Researcher: Which surface does this nanobody cover on its target, a two-component system response regulator from Rhodospirillales?

Target sequence: MAKTILVIEHNKLHLKLFNDILQANSFNTVLTSDERKAIELAKAHYPDLIIMGIRMPSLSDLDTTKLIKSEDDLKEIPIIAVTALTMKDDERNICDSGCDAYIKKPISVVPFIKTIQDFLR

Starting nanobody: QVQLVESGGGLVQAGGSLRLSCAASGSSVSDNSMGWYRQAPGKQRELVAAISRRGTLDYADSVKGRFTISRDNAKNTVYLQMNSLKPGDTAVYYCNLKRESGGVVVYYWGQGTQVTVSS

Computed backbone of the complex, before any changes:
């Protein structure tokens, strides 16, 4: 059975790019450009992995990540942050949110897919 | 696959000492940044101590002078020596490994070990 990836990404061009890459690699996808829908969609679909686009400087994306990790039925779902954030304080905030990994924008397809596959093994 | 196993926690009286160990498998402690975090009930997880790949040390202000992070590359193990323990140090302590490669950072966590400091 194909794995399902929930993608939260506010930039609609990046959302389309991530979806195209994931679909080409045989993943099912659930997409939103609105982080406020993330928990609702996670509970509706119970995805195998979540990709969270982090806007700079946005605390709501990180707070949403923390909320997902605080839910007993969702907290085991791996979360990969995708972000342009490059400062040390930004990296600490990502780690503190409970993300399992982060990938710097612009993404490279091979590391992006490999990271996802490693978490889903 | 990376696994981290913490040990060395327990009950200790204030002023006492403990040494925590974190045995790593699936990745080398020398090739990655390693850290210790702690979480008290009802509080957010906080950094206690970290050691970078190059050996640069970082400590929370609340533990400076009392705690020492170190690693033994031959045993693939990271230690946290905790001296002059206070009741406020009571928490679950987690080992953390941060792997960086190709624009990707992955965080790995152990299961945690309980440290309880009685007055």
């Amino acid at each position: 059975m194909a794995k399902t990836i929930l993608v939260i990404e506010h930039n609609k061009l990046h959302l389309k790019l991530f979806n195209d890459i994931l679909q080409a690699n045989s993943f099912n996808t659930v997409l939103t450009s609105d982080e406020r829908k993330a928990i609702e969609l996670a509970k509706a679909h119970y995805p195998d992995l979540i990709i969270m686009g982090i806007r700079m400087p946005s605390l709501s994306d990180l707070d949403t990540t923390k909320l997902i990790k605080s839910e007993d039925d969702l907290k085991e779902i791996p979360i990969i942050a995708v972000t342009a954030l490059t400062m040390k304080d930004d990296e600490r905030n990502i780690c503190d949110s409970g993300c399992d990994a982060y990938i710097k924008k612009p993404i490279s397809v091979v590391p992006f897919i490999k990271t996802i596959q490693d978490f889903l093994r | 696959q990376v696994q981290l196993v913490e040990s060395g926690g327990g009950l200790v009286q204030a002023g006492g000492s403990l040494r925590l160990s974190c045995a790593a498998s699936g990745s080398s402690v020398s090739d990655n940044s390693m850290g210790w975090y702690r979480q008290a009930p009802g509080k957010q997880r906080e950094l206690v101590a970290a050691i970078s790949r190059r050996g640069t040390l970082d400590y929370a202000d609340s533990v400076k002078g009392r705690f020492t992070i170190s690693r033994d590359n031959a045993k693939n193990t990271v230690y946290l020596q905790m001296n002059s323990l206070k009741p406020g140090d009571t928490a679950v302590y987690y080992c953390n490994l941060k792997r960086e490669s190709g624009g990707v950072v992955v965080y790995y966590w152990g299961q945690g070990t309980q440290v309880t400091v009685s007055s």

Modeller: It covers a strand and the helices on either side. The binder's CDR3 pairs with the strand through backbone hydrogen bonds, between the target's Asp100 and Lys104. Numbering is sequential along each chain, with no antibody scheme. All structures and binding effects here are computed, not measured.

Researcher: The first step is V106L, in CDR3. Is it worth synthesizing for tighter binding?

Modeller: No, it is predicted to bind worse. The binder's Val106 rests against the target's Ala101 and Phe119, whereas leucine leaves the complex without a reliable placement. Valine's compact, strand-favoring shape may fit better.

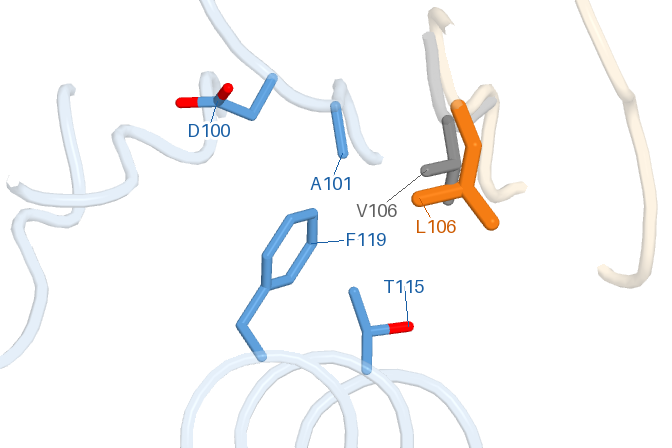
V106L near the target's Ala101 and Phe119, with the old side chain gray, the new one orange and target residues blue. Here and below, any dashes link polar atoms that lie close in one sampled model; a bond that most other predictions lack is treated as absent in the text.

Researcher: Would V105K, next door, make a stronger or weaker binder?

Modeller: Weaker, by prediction. The binder's Val105 pairs its backbone with the target's Tyr102 and lies against that residue. With lysine, the binding arrangement becomes uncertain. A long, flexible side chain may support the pairing less well.

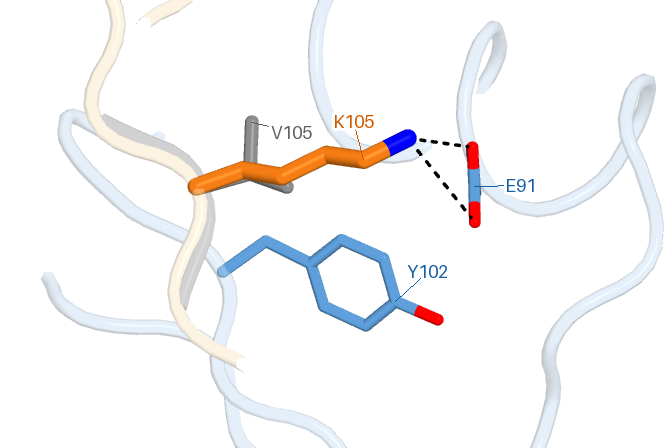
V105K with the target's Glu91 and Tyr102.

Researcher: Could G102A and G103Q together, both in CDR3, weaken the interaction?

Modeller: Unlikely; they are predicted to strengthen it, giving the best design so far. The binder's Gln103 keeps glycine's backbone pairing with the target's Lys104 and adds hydrogen bonds to Pro106 and Ser108 in the adjoining loop. Binder position 102 merely shifts from grazing the target's Pro111 to grazing Lys104. Glutamine's reach is a plausible explanation, but neither swap is tested alone.

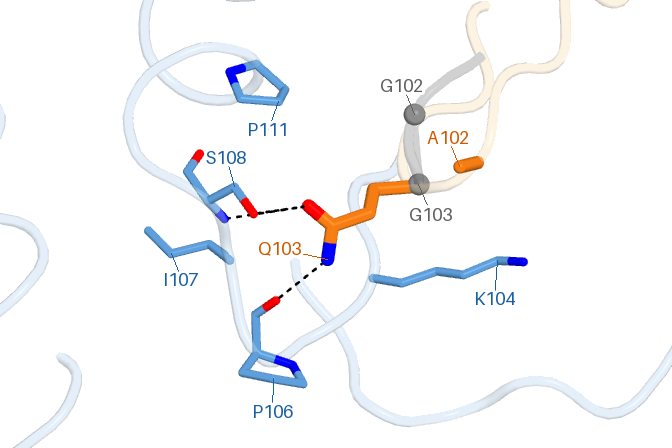
G102A and G103Q with the target's Lys104, Pro106, Ser108 and Pro111.

Researcher: With both carried forward, is D58S in CDR2 worth making?

Modeller: Probably not; predicted binding looks unchanged. The binder's Asp58 forms a salt bridge with the target's Arg92 in the starting design, but has no lasting contact in the best design so far. Neither does serine.

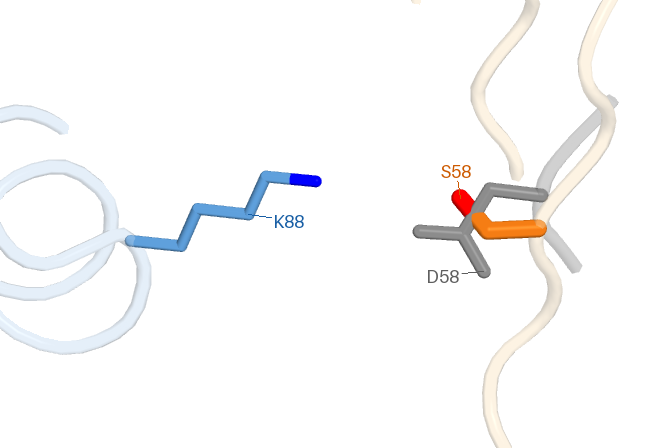
D58S with the target's Lys88.

Researcher: Would you call Y107T, in CDR3, stronger or weaker?

Modeller: Much weaker, as modelled. The binder's Tyr107 lies against the target's Cys95, Asp100 and Tyr102, and pairs its backbone with Asp100. Threonine yields no dependable arrangement, probably because it cannot span helix and strand as the ring does.

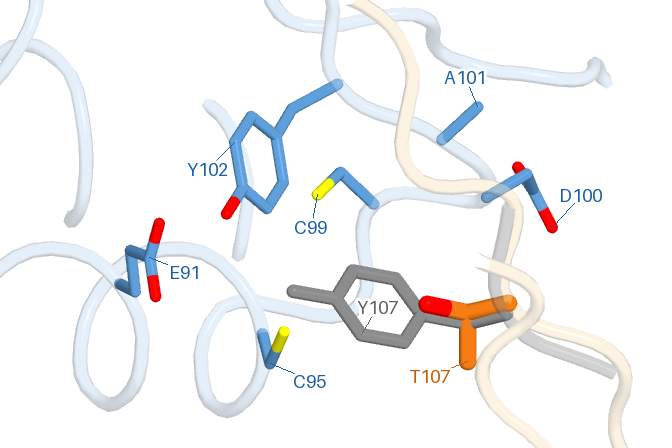
Y107T with the target's Cys95, Asp100 and Tyr102.

Researcher: Could A102P weaken binding?

Modeller: Unlikely; it is expected to stay similar. The binder's Ala102 only brushes the target's Lys104. Proline gains a hydrogen bond to it through the backbone, without a clear benefit, so alanine stays.

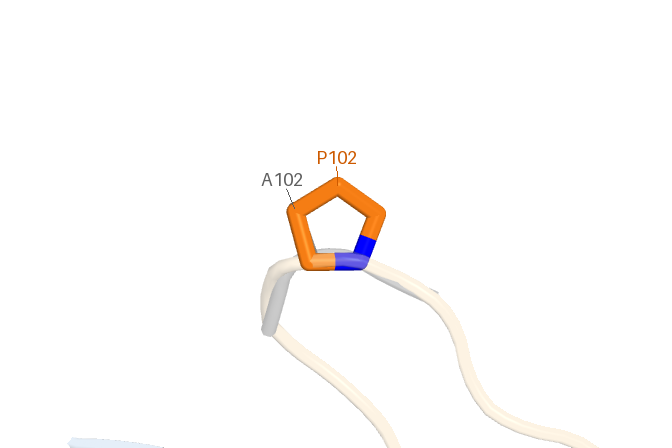
A102P, with no target residue close enough to draw.

Researcher: Does V105F merit synthesis?

Modeller: No, predicted binding is far worse. In place of valine's pairing with the target's Tyr102, there is no trustworthy placement. Since lysine also loses here, the position seems to need a compact shape, and hydrophobicity alone is not enough.

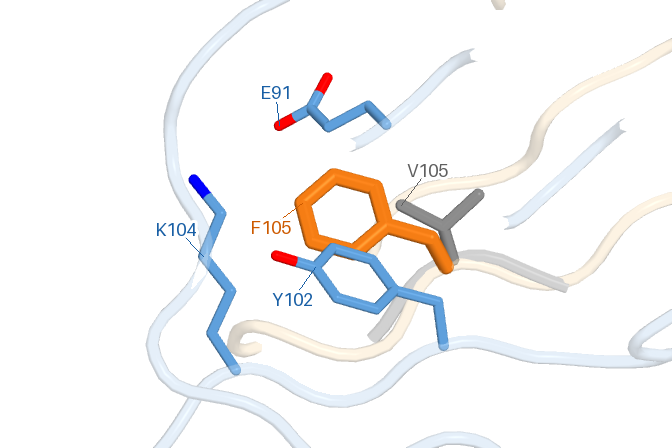
V105F with the target's Glu91, Tyr102 and Lys104.

Researcher: Is the result stronger or weaker with K98F, in CDR3?

Modeller: Much stronger in the prediction, and it becomes the best design so far. The binder's Lys98 forms a salt bridge with the target's Glu91. Phenylalanine trades that for packing against Glu91, Arg92 and Cys95. The binder's framework Tyr37 also gains hydrogen bonds to the target's Arg92 and Asp96. Charged residues have nonpolar stems, and covering them may be worth more than an exposed ion pair.

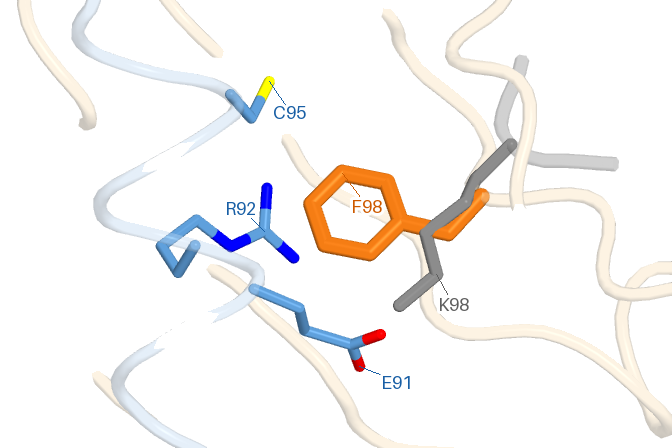
K98F with the target's Glu91, Arg92 and Cys95.

Researcher: With Phe98 now in the binder, could Y107T weaken the interaction?

Modeller: Yes, the prediction is a large loss. The binder's Tyr107 now nestles among the target's Ile94, Cys95 and Cys99 through Tyr102, hydrogen bonding to the backbone of Glu91 and Cys95. Threonine again leaves the placement unresolved, so Phe98 does not compensate.

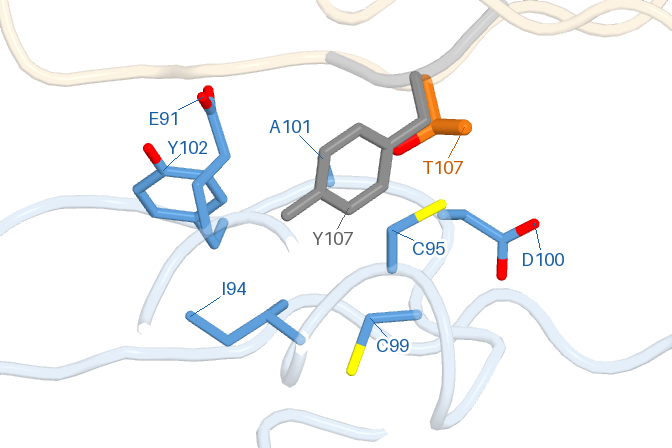
Y107T with the target's Ile94, Cys95, Cys99 and Tyr102.

Researcher: Would Y107Q be worth synthesizing?

Modeller: No, it is expected to bind far worse. Glutamine keeps the pairing with the target's Asp100 and hydrogen bonds to the backbone of Cys95 and Cys99, but of tyrosine's packing only Cys95 remains. The binder's Tyr37 and Asn96 lose their bonds to the target's Arg92, although its Asp58 regains that salt bridge. Polar contacts apparently cannot replace the ring.

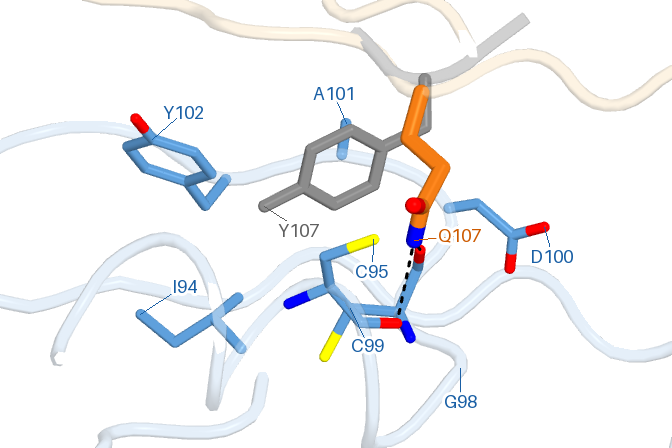
Y107Q with the target's Cys95, Cys99 and Asp100.

Researcher: And Y107G, stronger or weaker?

Modeller: Far weaker, computationally. Of tyrosine's contacts, only the backbone pairing with the target's Asp100 survives. The binder's Tyr37 and Asn96 also release the target's Arg92, and its Phe98 leaves Glu91, suggesting that the ring steadies the surrounding interface.

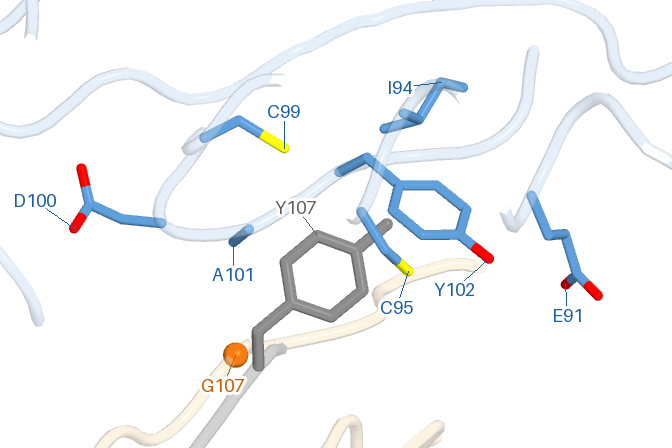
Y107G with the target's Glu91, Cys95 and Asp100.

Researcher: Could R54L in CDR2, together with V104I in CDR3, weaken binding?

Modeller: Yes, that is the prediction. Replacing the binder's Arg54 removes a like charge near the target's Lys88, and leucine finds no steady partner. The binder's Ile104 adds the target's Pro111 to valine's contacts with Ile103 and Thr115. However, the binder's Gln103 shifts its packing from the target's Ile103 to Lys104 and loses its bond to the Ser108 backbone. That disturbance may matter, but neither swap can be blamed alone.

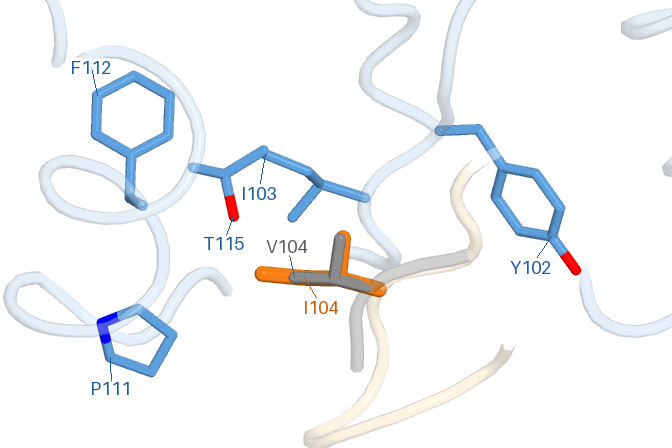
V104I with the target's Ile103, Pro111 and Thr115.

Researcher: Is A102H worth making?

Modeller: Probably not; modelled binding is about the same. The binder's Ala102 now has no stable contact, and histidine only skims the target's Lys104. As with proline, this suggests a position largely outside the interface.

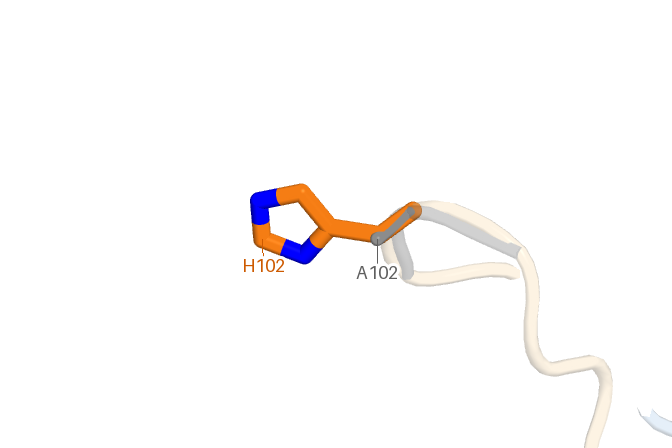
A102H, with no target residue near enough to show.

Researcher: Would Y107F give a stronger or weaker binder?

Modeller: Stronger, by prediction, making it the best design so far. Phenylalanine keeps tyrosine's packing and the pairing with the target's Asp100, while dropping the hydrogen bonds to the Glu91 and Cys95 backbone. The contacts alone don't explain the gain; perhaps burying the hydroxyl costs more than its bonds repay.

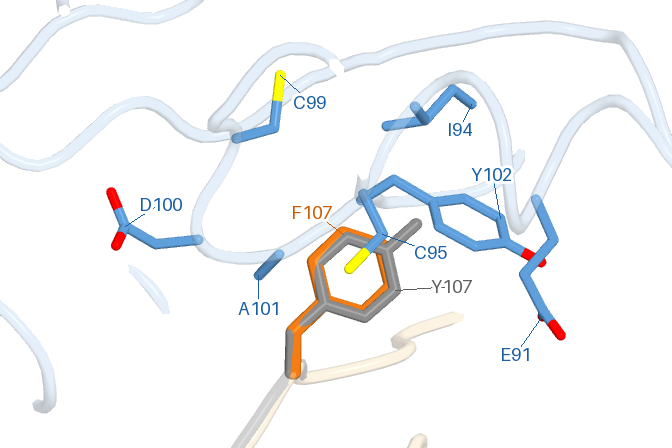
Y107F with the target's Glu91, Ile94, Cys95 and Tyr102.

Researcher: Keeping that swap, could Q103F weaken the interaction?

Modeller: Unlikely; predicted binding stays similar. Phenylalanine retains the backbone pairing with the target's Lys104 and lies against Ser108 and Pro111, but gives up glutamine's other hydrogen bonds. The binder's Ser101 gains a bond to the target's Lys104, while its Val104 leaves Thr115. Gains and losses seem to balance, and glutamine stays.

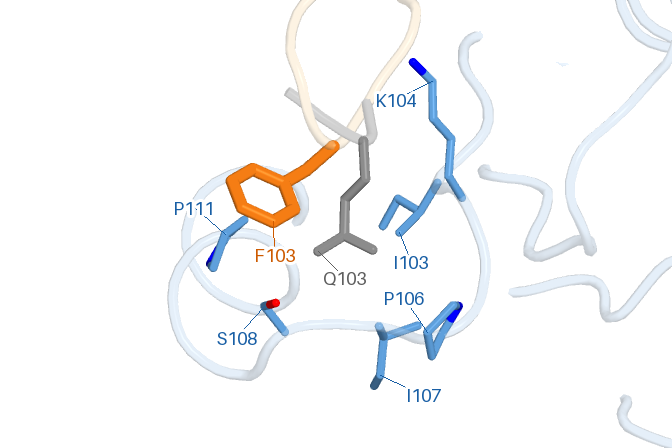
Q103F with the target's Lys104, Ser108 and Pro111.

Researcher: Should N96S, at the base of CDR3, be synthesized?

Modeller: Probably not; the prediction shows little change. The binder's Asn96 hydrogen bonds to the target's Arg92, which the shorter serine does not. Nearby contacts rearrange, perhaps compensating: the binder's Asp58 recovers its salt bridge with Arg92, while its Tyr37 loses a bond to the target's Asp96 but meets Cys95. Asparagine stays.

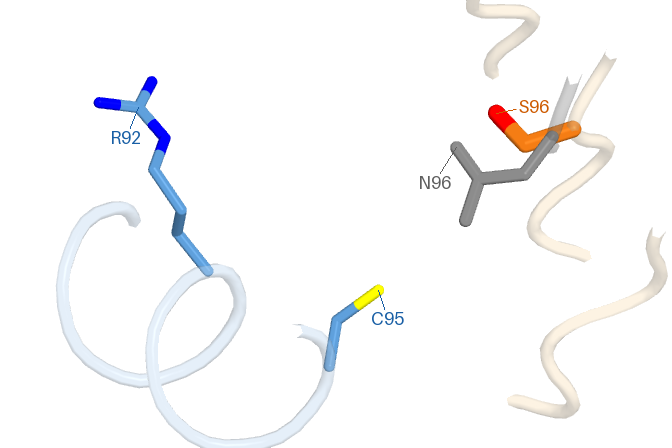
N96S with the target's Arg92 and Cys95.

Researcher: Does F107N come out stronger or weaker?

Modeller: Much weaker, as computed. The binder's Phe107 fills the space between the target's helix and strand, from Ile94 to Tyr102. With asparagine, no convincing placement emerges, consistent with every other nonaromatic replacement tried here.

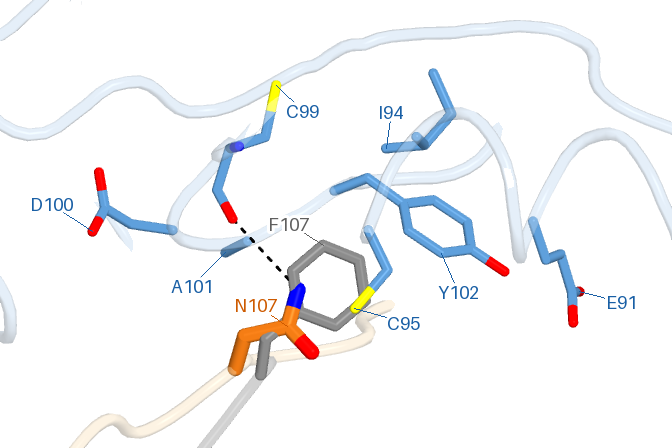
F107N with the target's Ile94, Cys95, Cys99 and Tyr102.

Researcher: Which design is best overall?

Modeller: The one carrying K98F, G102A, G103Q and Y107F. It is predicted to bind far better than the start, with a confidently modelled interface.

Final sequence: QVQLVESGGGLVQAGGSLRLSCAASGSSVSDNSMGWYRQAPGKQRELVAAISRRGTLDYADSVKGRFTISRDNAKNTVYLQMNSLKPGDTAVYYCNLFRESAQVVVFYWGQGTQVTVSS

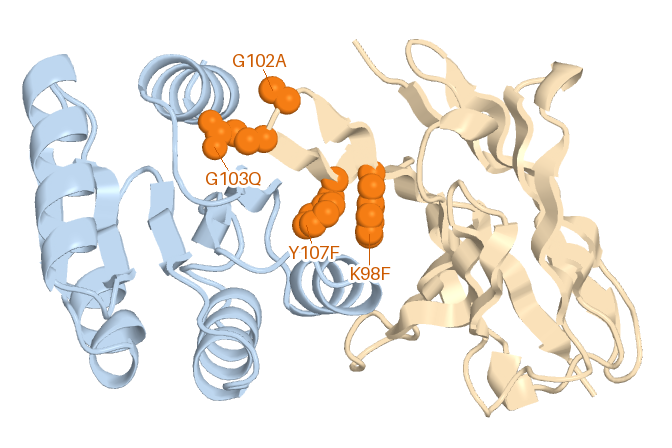
The final complex, with the target pale blue, the binder pale orange and side chains that differ from the start as orange spheres.

Researcher: What does this target want from a binder?

Modeller: The predictions favor a CDR3 that pairs with the target's strand and sets aromatic rings against the neighboring helix. Binder position 107 wants a ring beside the target's Ile94, Cys95 and Tyr102, preferably phenylalanine. Position 98 favors phenylalanine over lysine against Glu91, Arg92 and Cys95, with the binder's Tyr37 bonding nearby.

Along the binder's strand, valine is favored at 105 and 106, and remains the safer choice at 104. Position 103 accepts glutamine or phenylalanine toward the target's Ser108 loop, while 58, 96 and 102 tolerate the swaps tried. The predictions argue against enlarging the valines at 105 and 106 and, above all, against giving up the ring at 107.